# A nanobody against a DUF5615 domain-containing protein

The surface this nanobody covers on its target, a DUF5615 domain-containing protein from Caloramator, combines a short helix, an exposed β-strand and the loops around them. The binder's CDR1 faces the helix, while CDR3 runs along the strand and pairs with its backbone.

Target sequence: MIISIDDSLVDLYNQLKNLGYDVHKISENITSDAYIYSEKTTPLYKLNSMIEAKEGGSLMINCDNMDLKDIIYSIHHKTYTPLF

Starting nanobody: QVQLQESGGGLVQAGGSLRLSCAASRSSLRIVYANWYRQPPGMQRELVATIDDDDTTNYADSVKGRFTISRDRARNTVYLQMNSLKPEDTGVYYCNAYLQEGGSRPLYLYWGQGTQVTVSS

Predicted structure:
Amino acid sequence: MIISIDDSLVDLYNQLKNLGYDVHKISENITSDAYIYSEKTTPLYKLNSMIEAKEGGSLMINCDNMDLKDIIYSIHHKTYTPLF
Amino acid sequence: QVQLQESGGGLVQAGGSLRLSCAASRSSLRIVYANWYRQPPGMQRELVATIDDDDTTNYADSVKGRFTISRDRARNTVYLQMNSLKPEDTGVYYCNAYLQEGGSRPLYLYWGQGTQVTVSS
């Protein structure tokens, strides 16, 4: 799983990297399975021009008002469409 | 699994019109932000039009005045009305959309399967 994160979210980037996630900065232009952003720094309309979805889809996580556990939960439950 | 279903493509003569549709597969999915891309034969996929959550639209210069992106929130569907079609508009048209299910925090960015548009001279 490849994760890209808003360049401004330095602490979150470091936390995820230390946990062993394959995390990159959005500025690296790596097509990712998940994108983590904050509306406070890079709102969705701006982000839309900066990213590229994977063929099978990409998860978009707005991390505002989320702690690390919430973010990790979202990463592991990639599809919020429950399947049996 | 298919989350976006495109339709409305086909063969049309130059000067003609087509309307493409992009529908979310379930009523629990809300289209927040949507893009239409196209891939001409032998070329890279290019952005054609965008519509955001407040219905603000943007268009590629090559289609301005001829194409209109719109949304029907009740039908959870995004449209691309294509008028005054030219042979250079030929290609596979893809819907790409940010979906929210049931007020969930994450959005999902999905591609549709593509629909062929062929404009003959």

Residues are numbered sequentially along each chain, without an antibody numbering scheme. All structures and outcomes here are computed predictions, untested by experiment. Each step mutates the best design so far, called the reference, and is judged against it.

## CDR1 and the target helix

Step 1 puts leucine in place of the binder's Arg26, and binding is probably looser than in the reference. This CDR1 arginine has no consistent contact with the target, yet the mutant cannot be docked with confidence. The contacts offer no explanation.

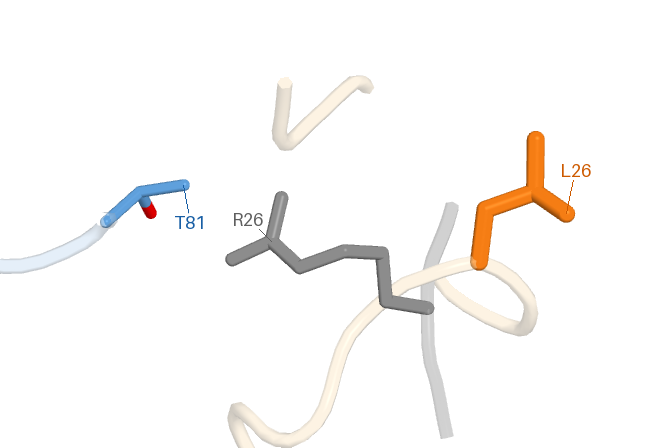
Leucine in place of Arg26, overlaid on the earlier pose with target Thr81, shows the old side chain in gray, the new in orange and the target in blue. Throughout, dashed lines are the polar contacts of just the one model drawn; the description keeps to bonds found in a majority of the models.

Step 2 tries glycine in place of the binder's Tyr33, which on this prediction would weaken binding. The tyrosine rests against Tyr45 and Asn48 of the target helix, and without it no reliable pose emerges. Glycine has no side chain to cover that surface and may also loosen CDR1.

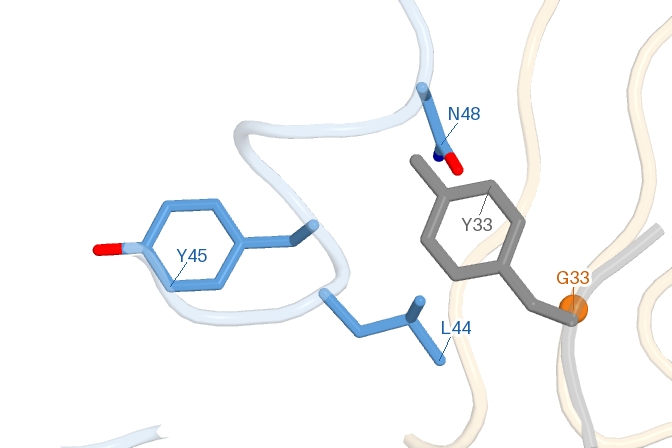
Glycine in place of Tyr33, with target Leu44, Tyr45 and Asn48.

Step 3 combines valine in place of Asn35 with phenylalanine in place of Leu99, yielding a binder expected to grip less firmly. Asn35 hydrogen-bonds to target Asn48, which a valine side chain cannot do, while Leu99 in CDR3 has no lasting contact. The lost bond is a plausible cause, but the pose is uncertain and the mutations cannot be separated.

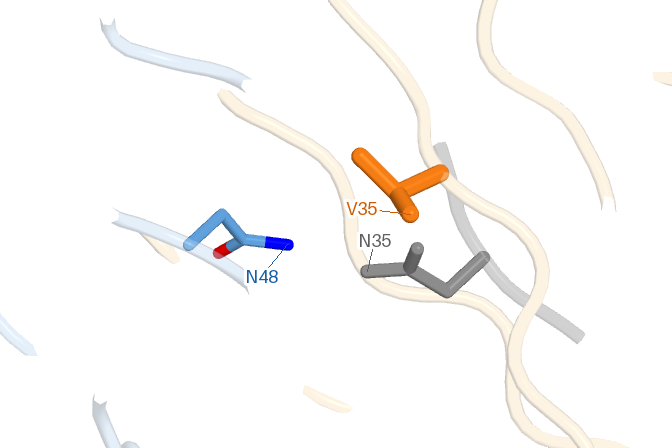
Valine in place of Asn35, with target Asn48.

With aspartate in place of Tyr33 and phenylalanine in place of Tyr108, step 4 diminishes predicted binding. The first tyrosine covers target Tyr45 and Asn48, and the second lies on target Leu59 and Lys78. The mutant has no dependable pose. Trading a packing ring for a small charged group is the harsher change chemically, though either mutation could be responsible.

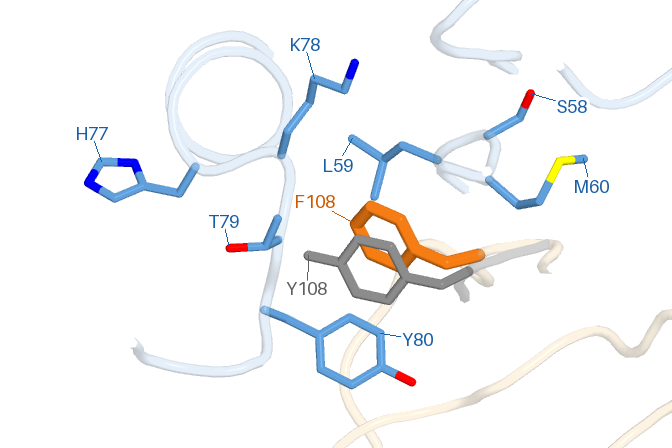
Phenylalanine in place of Tyr108, overlaid on the earlier pose with target residues including Ser58, Leu59 and Lys78.

## CDR3 and its surroundings

In step 5, the computed outcome of phenylalanine in place of the binder's Gln100 is a loss. The glutamine makes no regular contact, and the mutant's placement is uncertain, so the contacts leave this result unexplained.

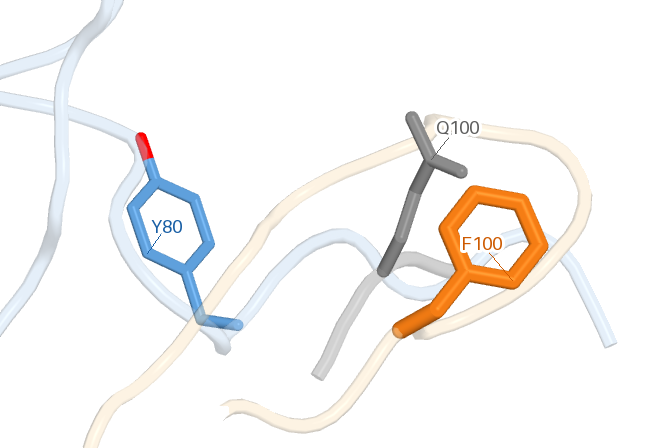
Phenylalanine in place of Gln100, with target Tyr80.

Under step 6, leucine in place of the binder's Pro106, interaction with the target is predicted to be favoured. Proline touches target Leu59, and leucine keeps that contact while also reaching target Ser74. Its longer, flexible side chain probably fills the space beside the strand more fully. The mutant becomes the reference.

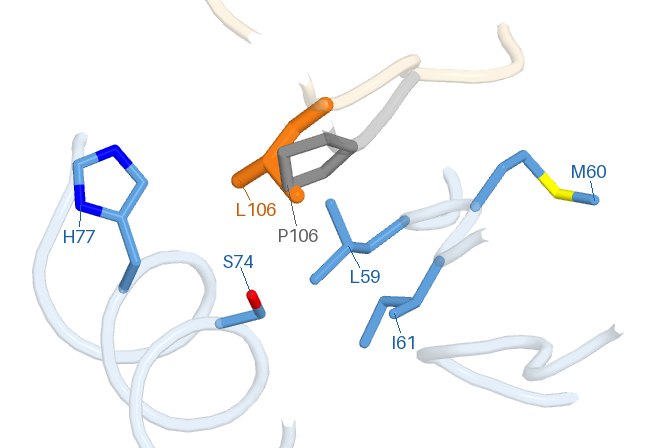
Leucine in place of Pro106, with target residues including Leu59, Ile61 and Ser74.

## Around the target's Asn48 and C-terminal tail

Step 7 puts arginine in place of the binder's Asn35, and binding is probably far looser. A short amide bonded to target Asn48 gives way to a long, charged side chain, and no convincing pose remains. Arginine can donate hydrogen bonds, but its size and charge may not suit this spot.

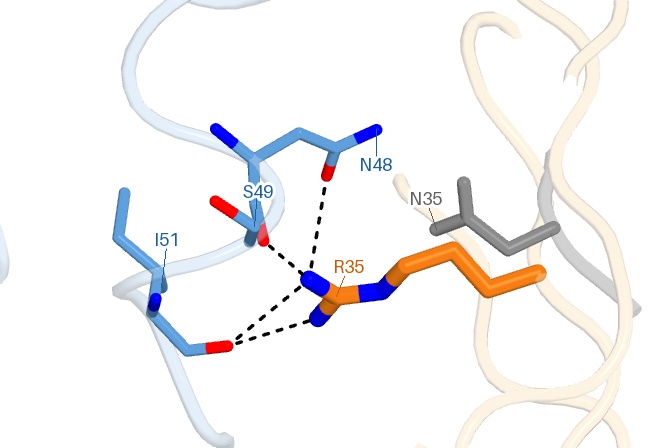
Arginine in place of Asn35, with target Asn48, Ser49 and Ile51.

Step 8 tries glycine in place of the binder's Tyr98, which is predicted to weaken binding. This CDR3 tyrosine lies against target Leu44, Asn48 and Met60 and hydrogen-bonds to Asn48, whereas glycine holds no contact. Binder Tyr33 also leaves target Tyr45, and binder Asn35 loses its bond to Asn48. New contacts elsewhere, including binder Leu107 on target Leu44, apparently fail to compensate.

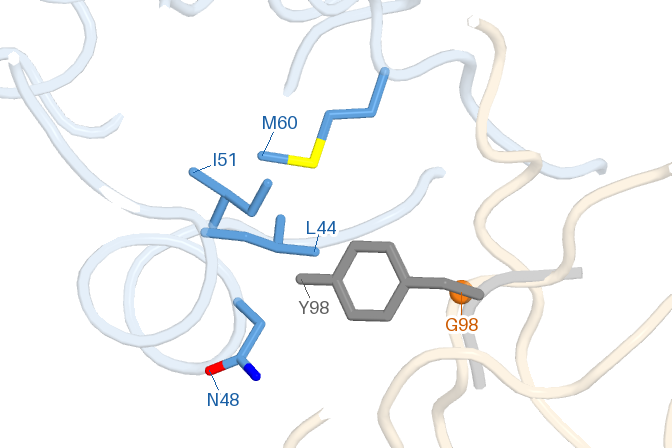
Glycine in place of Tyr98, with target Leu44, Asn48, Ile51 and Met60.

Tryptophan in place of Arg26, in step 9, yields a binder expected to grip far less firmly. In the current reference, the arginine hydrogen-bonds to the backbone of Phe84, the target's last residue, and the mutant has no trustworthy pose. That bond may matter, but it cannot explain step 1, where it was absent. Both results could reflect a preference for a polar side chain here.

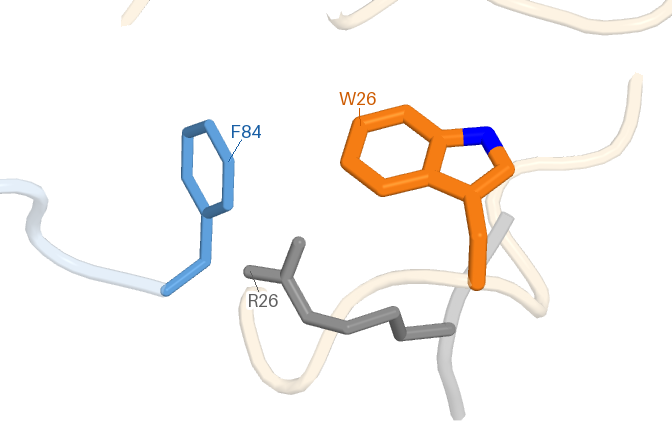
Tryptophan in place of Arg26, with target Phe84.

With phenylalanine in place of the binder's Tyr33, step 10 greatly enhances predicted binding. The ring stays on target Tyr45 and Asn48 but no longer touches Leu44, as the tyrosine does in the reference. Binder Tyr98 gains contact with target Ile51. These small shifts hardly explain so large a gain, though the ring may seat better without a hydroxyl that needs water or a bonding partner. This is the new reference.

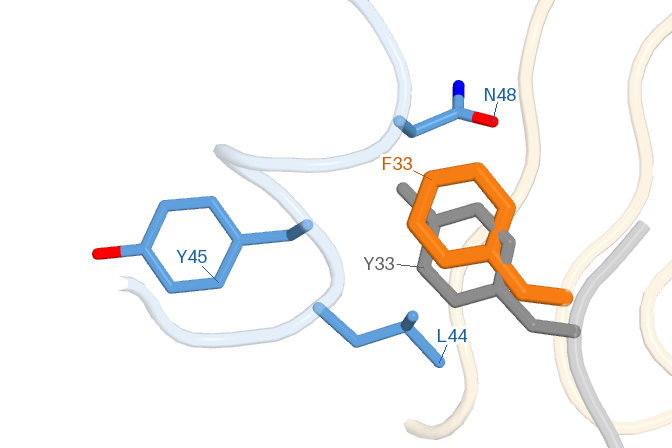
Phenylalanine in place of Tyr33, with target Leu44, Tyr45 and Asn48.

In step 11, the computed outcome of proline in place of the binder's Leu29 is a large loss. Neither residue holds a contact with the target, but binder Phe33 slips from target Tyr45 and Asn48 onto Leu44, and binder Tyr98 leaves target Ile51. The binder's Tyr37 and Asn96 pick up hydrogen bonds to target Asn48. Proline restricts the backbone, so it may reshape CDR1 and displace the ring from a distance.

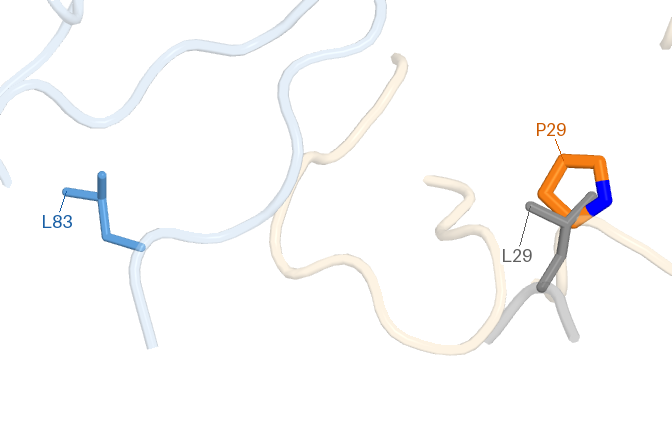
Proline in place of Leu29, with target Leu83.

## Between the target strand and helix

Under step 12, tryptophan in place of the binder's Tyr108, the modelled interaction is favoured. Tyrosine lies on target Leu59 and Thr81 in the reference, while tryptophan lies on Ser58 and Leu59. Its broader ring probably covers the strand better, even though binder Tyr98 loses touch with target Ile51. The mutation is carried forward.

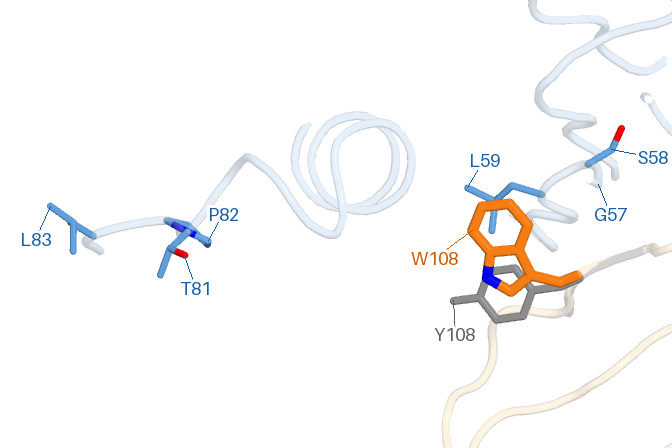
Tryptophan in place of Tyr108, with target residues including Ser58, Leu59 and Thr81.

Step 13 puts lysine in place of the binder's Asn96, and binding is probably indistinguishable from the reference. Asparagine only grazes target Ala53. Lysine hydrogen-bonds to the backbone of target Asn48 and Ile51, and the framework's Trp111 gains packing and a hydrogen bond with target Glu52. The cost of stripping water from a charged group may cancel these gains. The reference keeps Asn96.

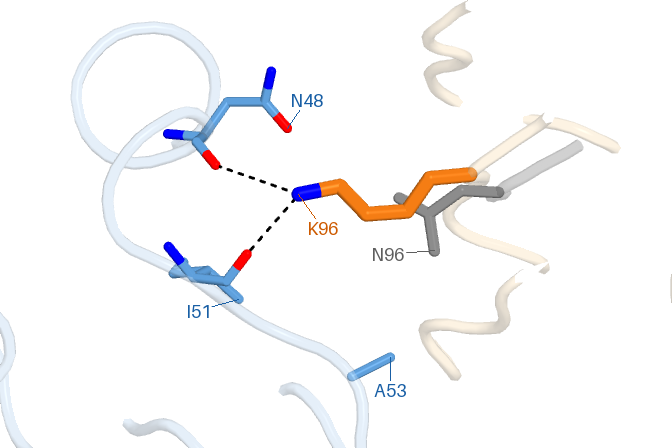
Lysine in place of Asn96, with target Asn48, Ile51 and Ala53.

Step 14 tries valine in place of the binder's Tyr98, which on this prediction would make binding much weaker. Valine still touches target Leu44, but gives up Met60 and both the packing and the hydrogen bond with Asn48. Binder Leu106 also comes away from target Ile61 and Ser74, while binder Arg45 gains a salt bridge to target Glu52. As with glycine, the missing link to Asn48 may be what unsettles the interface.

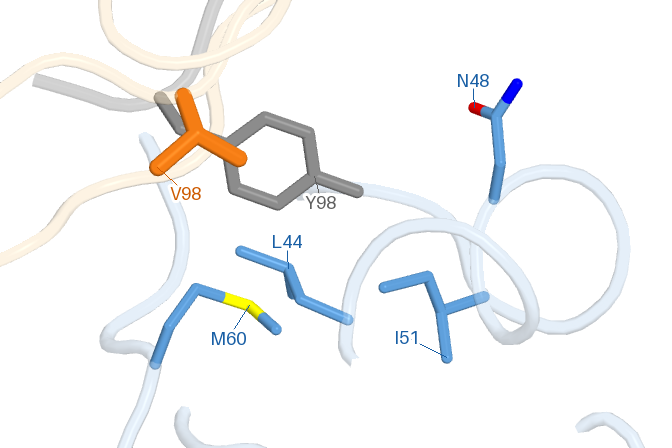
Valine in place of Tyr98, with target Leu44, Asn48, Ile51 and Met60.

Step 15 pairs arginine in place of Leu107 with glutamate in place of Trp108, yielding a binder expected to grip far less firmly. The pose shifts. Arg107 keeps the backbone bond to target Met60 and adds one to Ser58, but its packing moves from Met60 to Leu59. Glu108 leaves target Ser58 and Leu59 to touch Met60 and hydrogen-bond to target Tyr37.

The binder's Phe33 and Tyr98 also stop packing against target Asn48, and binder Arg105 loses its bond to the backbone of target Asn62. Charges probably suit this oily strand poorly, though neither mutation can be blamed individually.

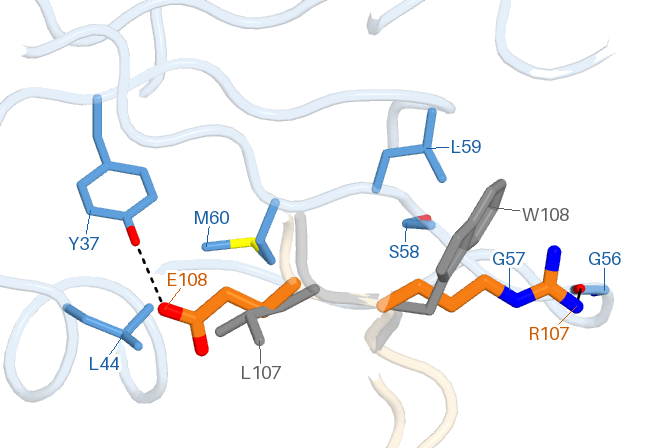
Arginine in place of Leu107 and glutamate in place of Trp108, with target residues including Tyr37, Ser58, Leu59 and Met60.

## The tip of CDR3

With glutamine in place of the binder's Arg105, step 16 diminishes predicted binding. In the reference, arginine hydrogen-bonds to the backbone of target Asn62 and Asp64 and leans on Met66. Glutamine, shorter and uncharged, seems unable to hold that loop and finds no stable contact instead.

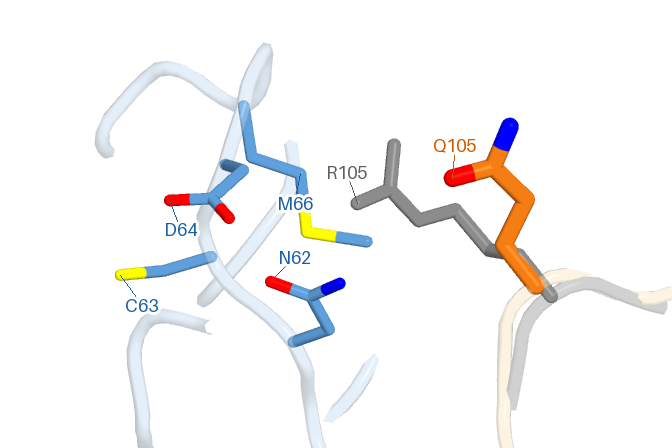
Glutamine in place of Arg105, with target Asn62, Cys63, Asp64 and Met66.

In step 17, the computed outcome of leucine in place of both Gly103 and Arg105 is an improvement. Leu103 brushes target Tyr80 and Thr81, where glycine had no regular contact. Leu105 abandons the arginine's partners, packs against target Tyr80 and Pro82, and forms a backbone-to-backbone hydrogen bond with Tyr80. Binder Ser104 also bonds to the Tyr80 backbone, and binder Leu106 gains target Lys78.

The tip of CDR3 appears to have exchanged one target loop for another that suits nonpolar side chains. The credit belongs to the pair, and both enter the reference.

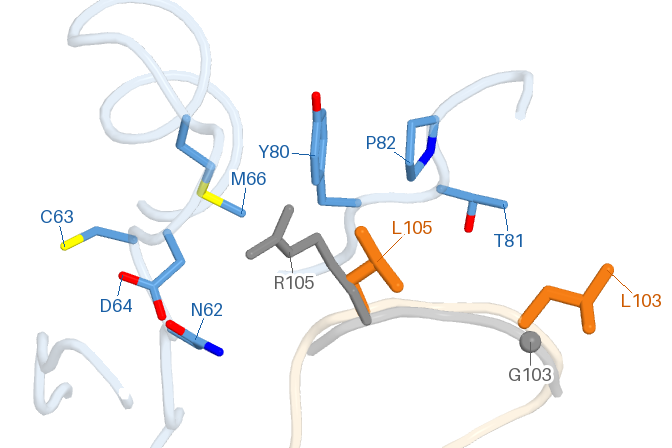
Leucine in place of Gly103 and Arg105, with target residues including Asn62, Asp64, Met66, Tyr80 and Pro82.

Under step 18, serine in place of the binder's Leu105, the modelled interaction is disfavoured. Serine merely grazes target Met66, losing the packing on Tyr80 and Pro82 along with the backbone bond. Serine has the same backbone groups as leucine, which suggests that side-chain packing holds that bond in position.

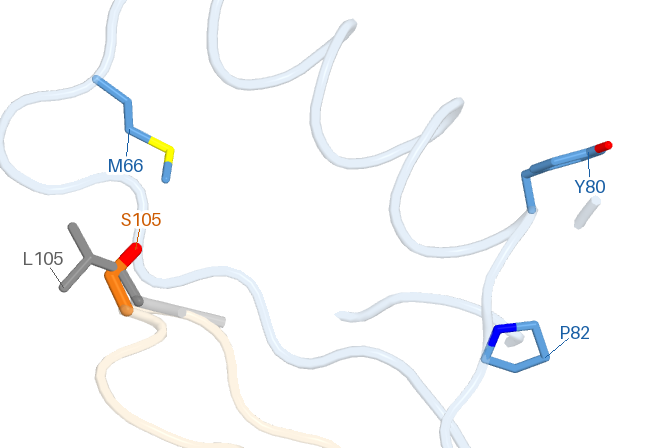
Serine in place of Leu105, with target Met66, Tyr80 and Pro82.

## The base of CDR3

Step 19 puts asparagine in place of the binder's Tyr98, and predicted binding is about the same. Asparagine keeps the contact with target Leu44 and the hydrogen bond to Asn48, but not the packing on Asn48 and Met60. Binder Phe33 and Asn35 lose their helix contacts, while binder Tyr37 engages target Ser49 and binder Asn96 bonds to the Asn48 backbone.

Unlike glycine and valine, asparagine preserves this position's hydrogen bond, which may explain why it is tolerated, although the new contacts could also compensate. The reference keeps Tyr98.

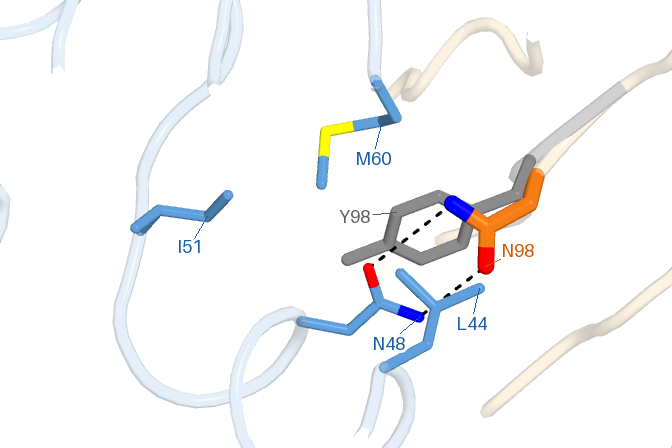
Asparagine in place of Tyr98, with target Leu44, Asn48, Ile51 and Met60.

## The whole interface

The best design overall comes from step 17 and carries Phe33, Leu103, Leu105, Leu106 and Trp108. It is predicted to bind far better than the starting nanobody, with a confidently modelled interface.

Final nanobody: QVQLQESGGGLVQAGGSLRLSCAASRSSLRIVFANWYRQPPGMQRELVATIDDDDTTNYADSVKGRFTISRDRARNTVYLQMNSLKPEDTGVYYCNAYLQEGLSLLLWLYWGQGTQVTVSS

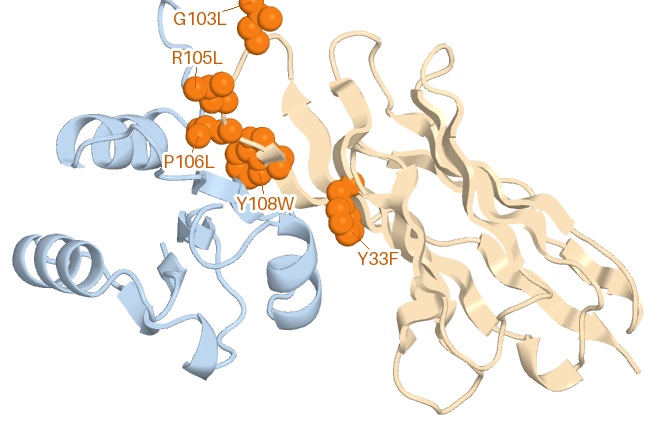
The final complex, with the target in pale blue, the binder in pale orange and the side chains that differ from the start as orange spheres.

Against the target helix, the predictions favour a nonpolar aromatic ring at binder position 33, covering Tyr45 and Asn48. Target Asn48 also takes hydrogen bonds from binder positions 35 and 98. The small amide of asparagine suits position 35, and tyrosine or asparagine suits 98.

Along the strand, they favour backbone pairing backed by hydrophobic side chains. Binder Leu107 and Leu109 pair with target Met60 and Ser58 respectively, with Leu106 and the broad ring of Trp108 covering target Leu59. Binder Tyr110 and Trp111, never varied here, continue the interface over target Gly56, Gly57 and Ala53. At the tip of CDR3, the preferred arrangement has Leu105, introduced together with Leu103, resting on target Tyr80 and Pro82.

The predictions argue against glycine at binder position 33, arginine at 35, glycine or valine at 98, glutamine or serine at 105, and charges at 107 and 108 together. Positions with little direct contact also need care, since proline at 29, leucine or tryptophan at 26, and phenylalanine at 100 all lower predicted binding.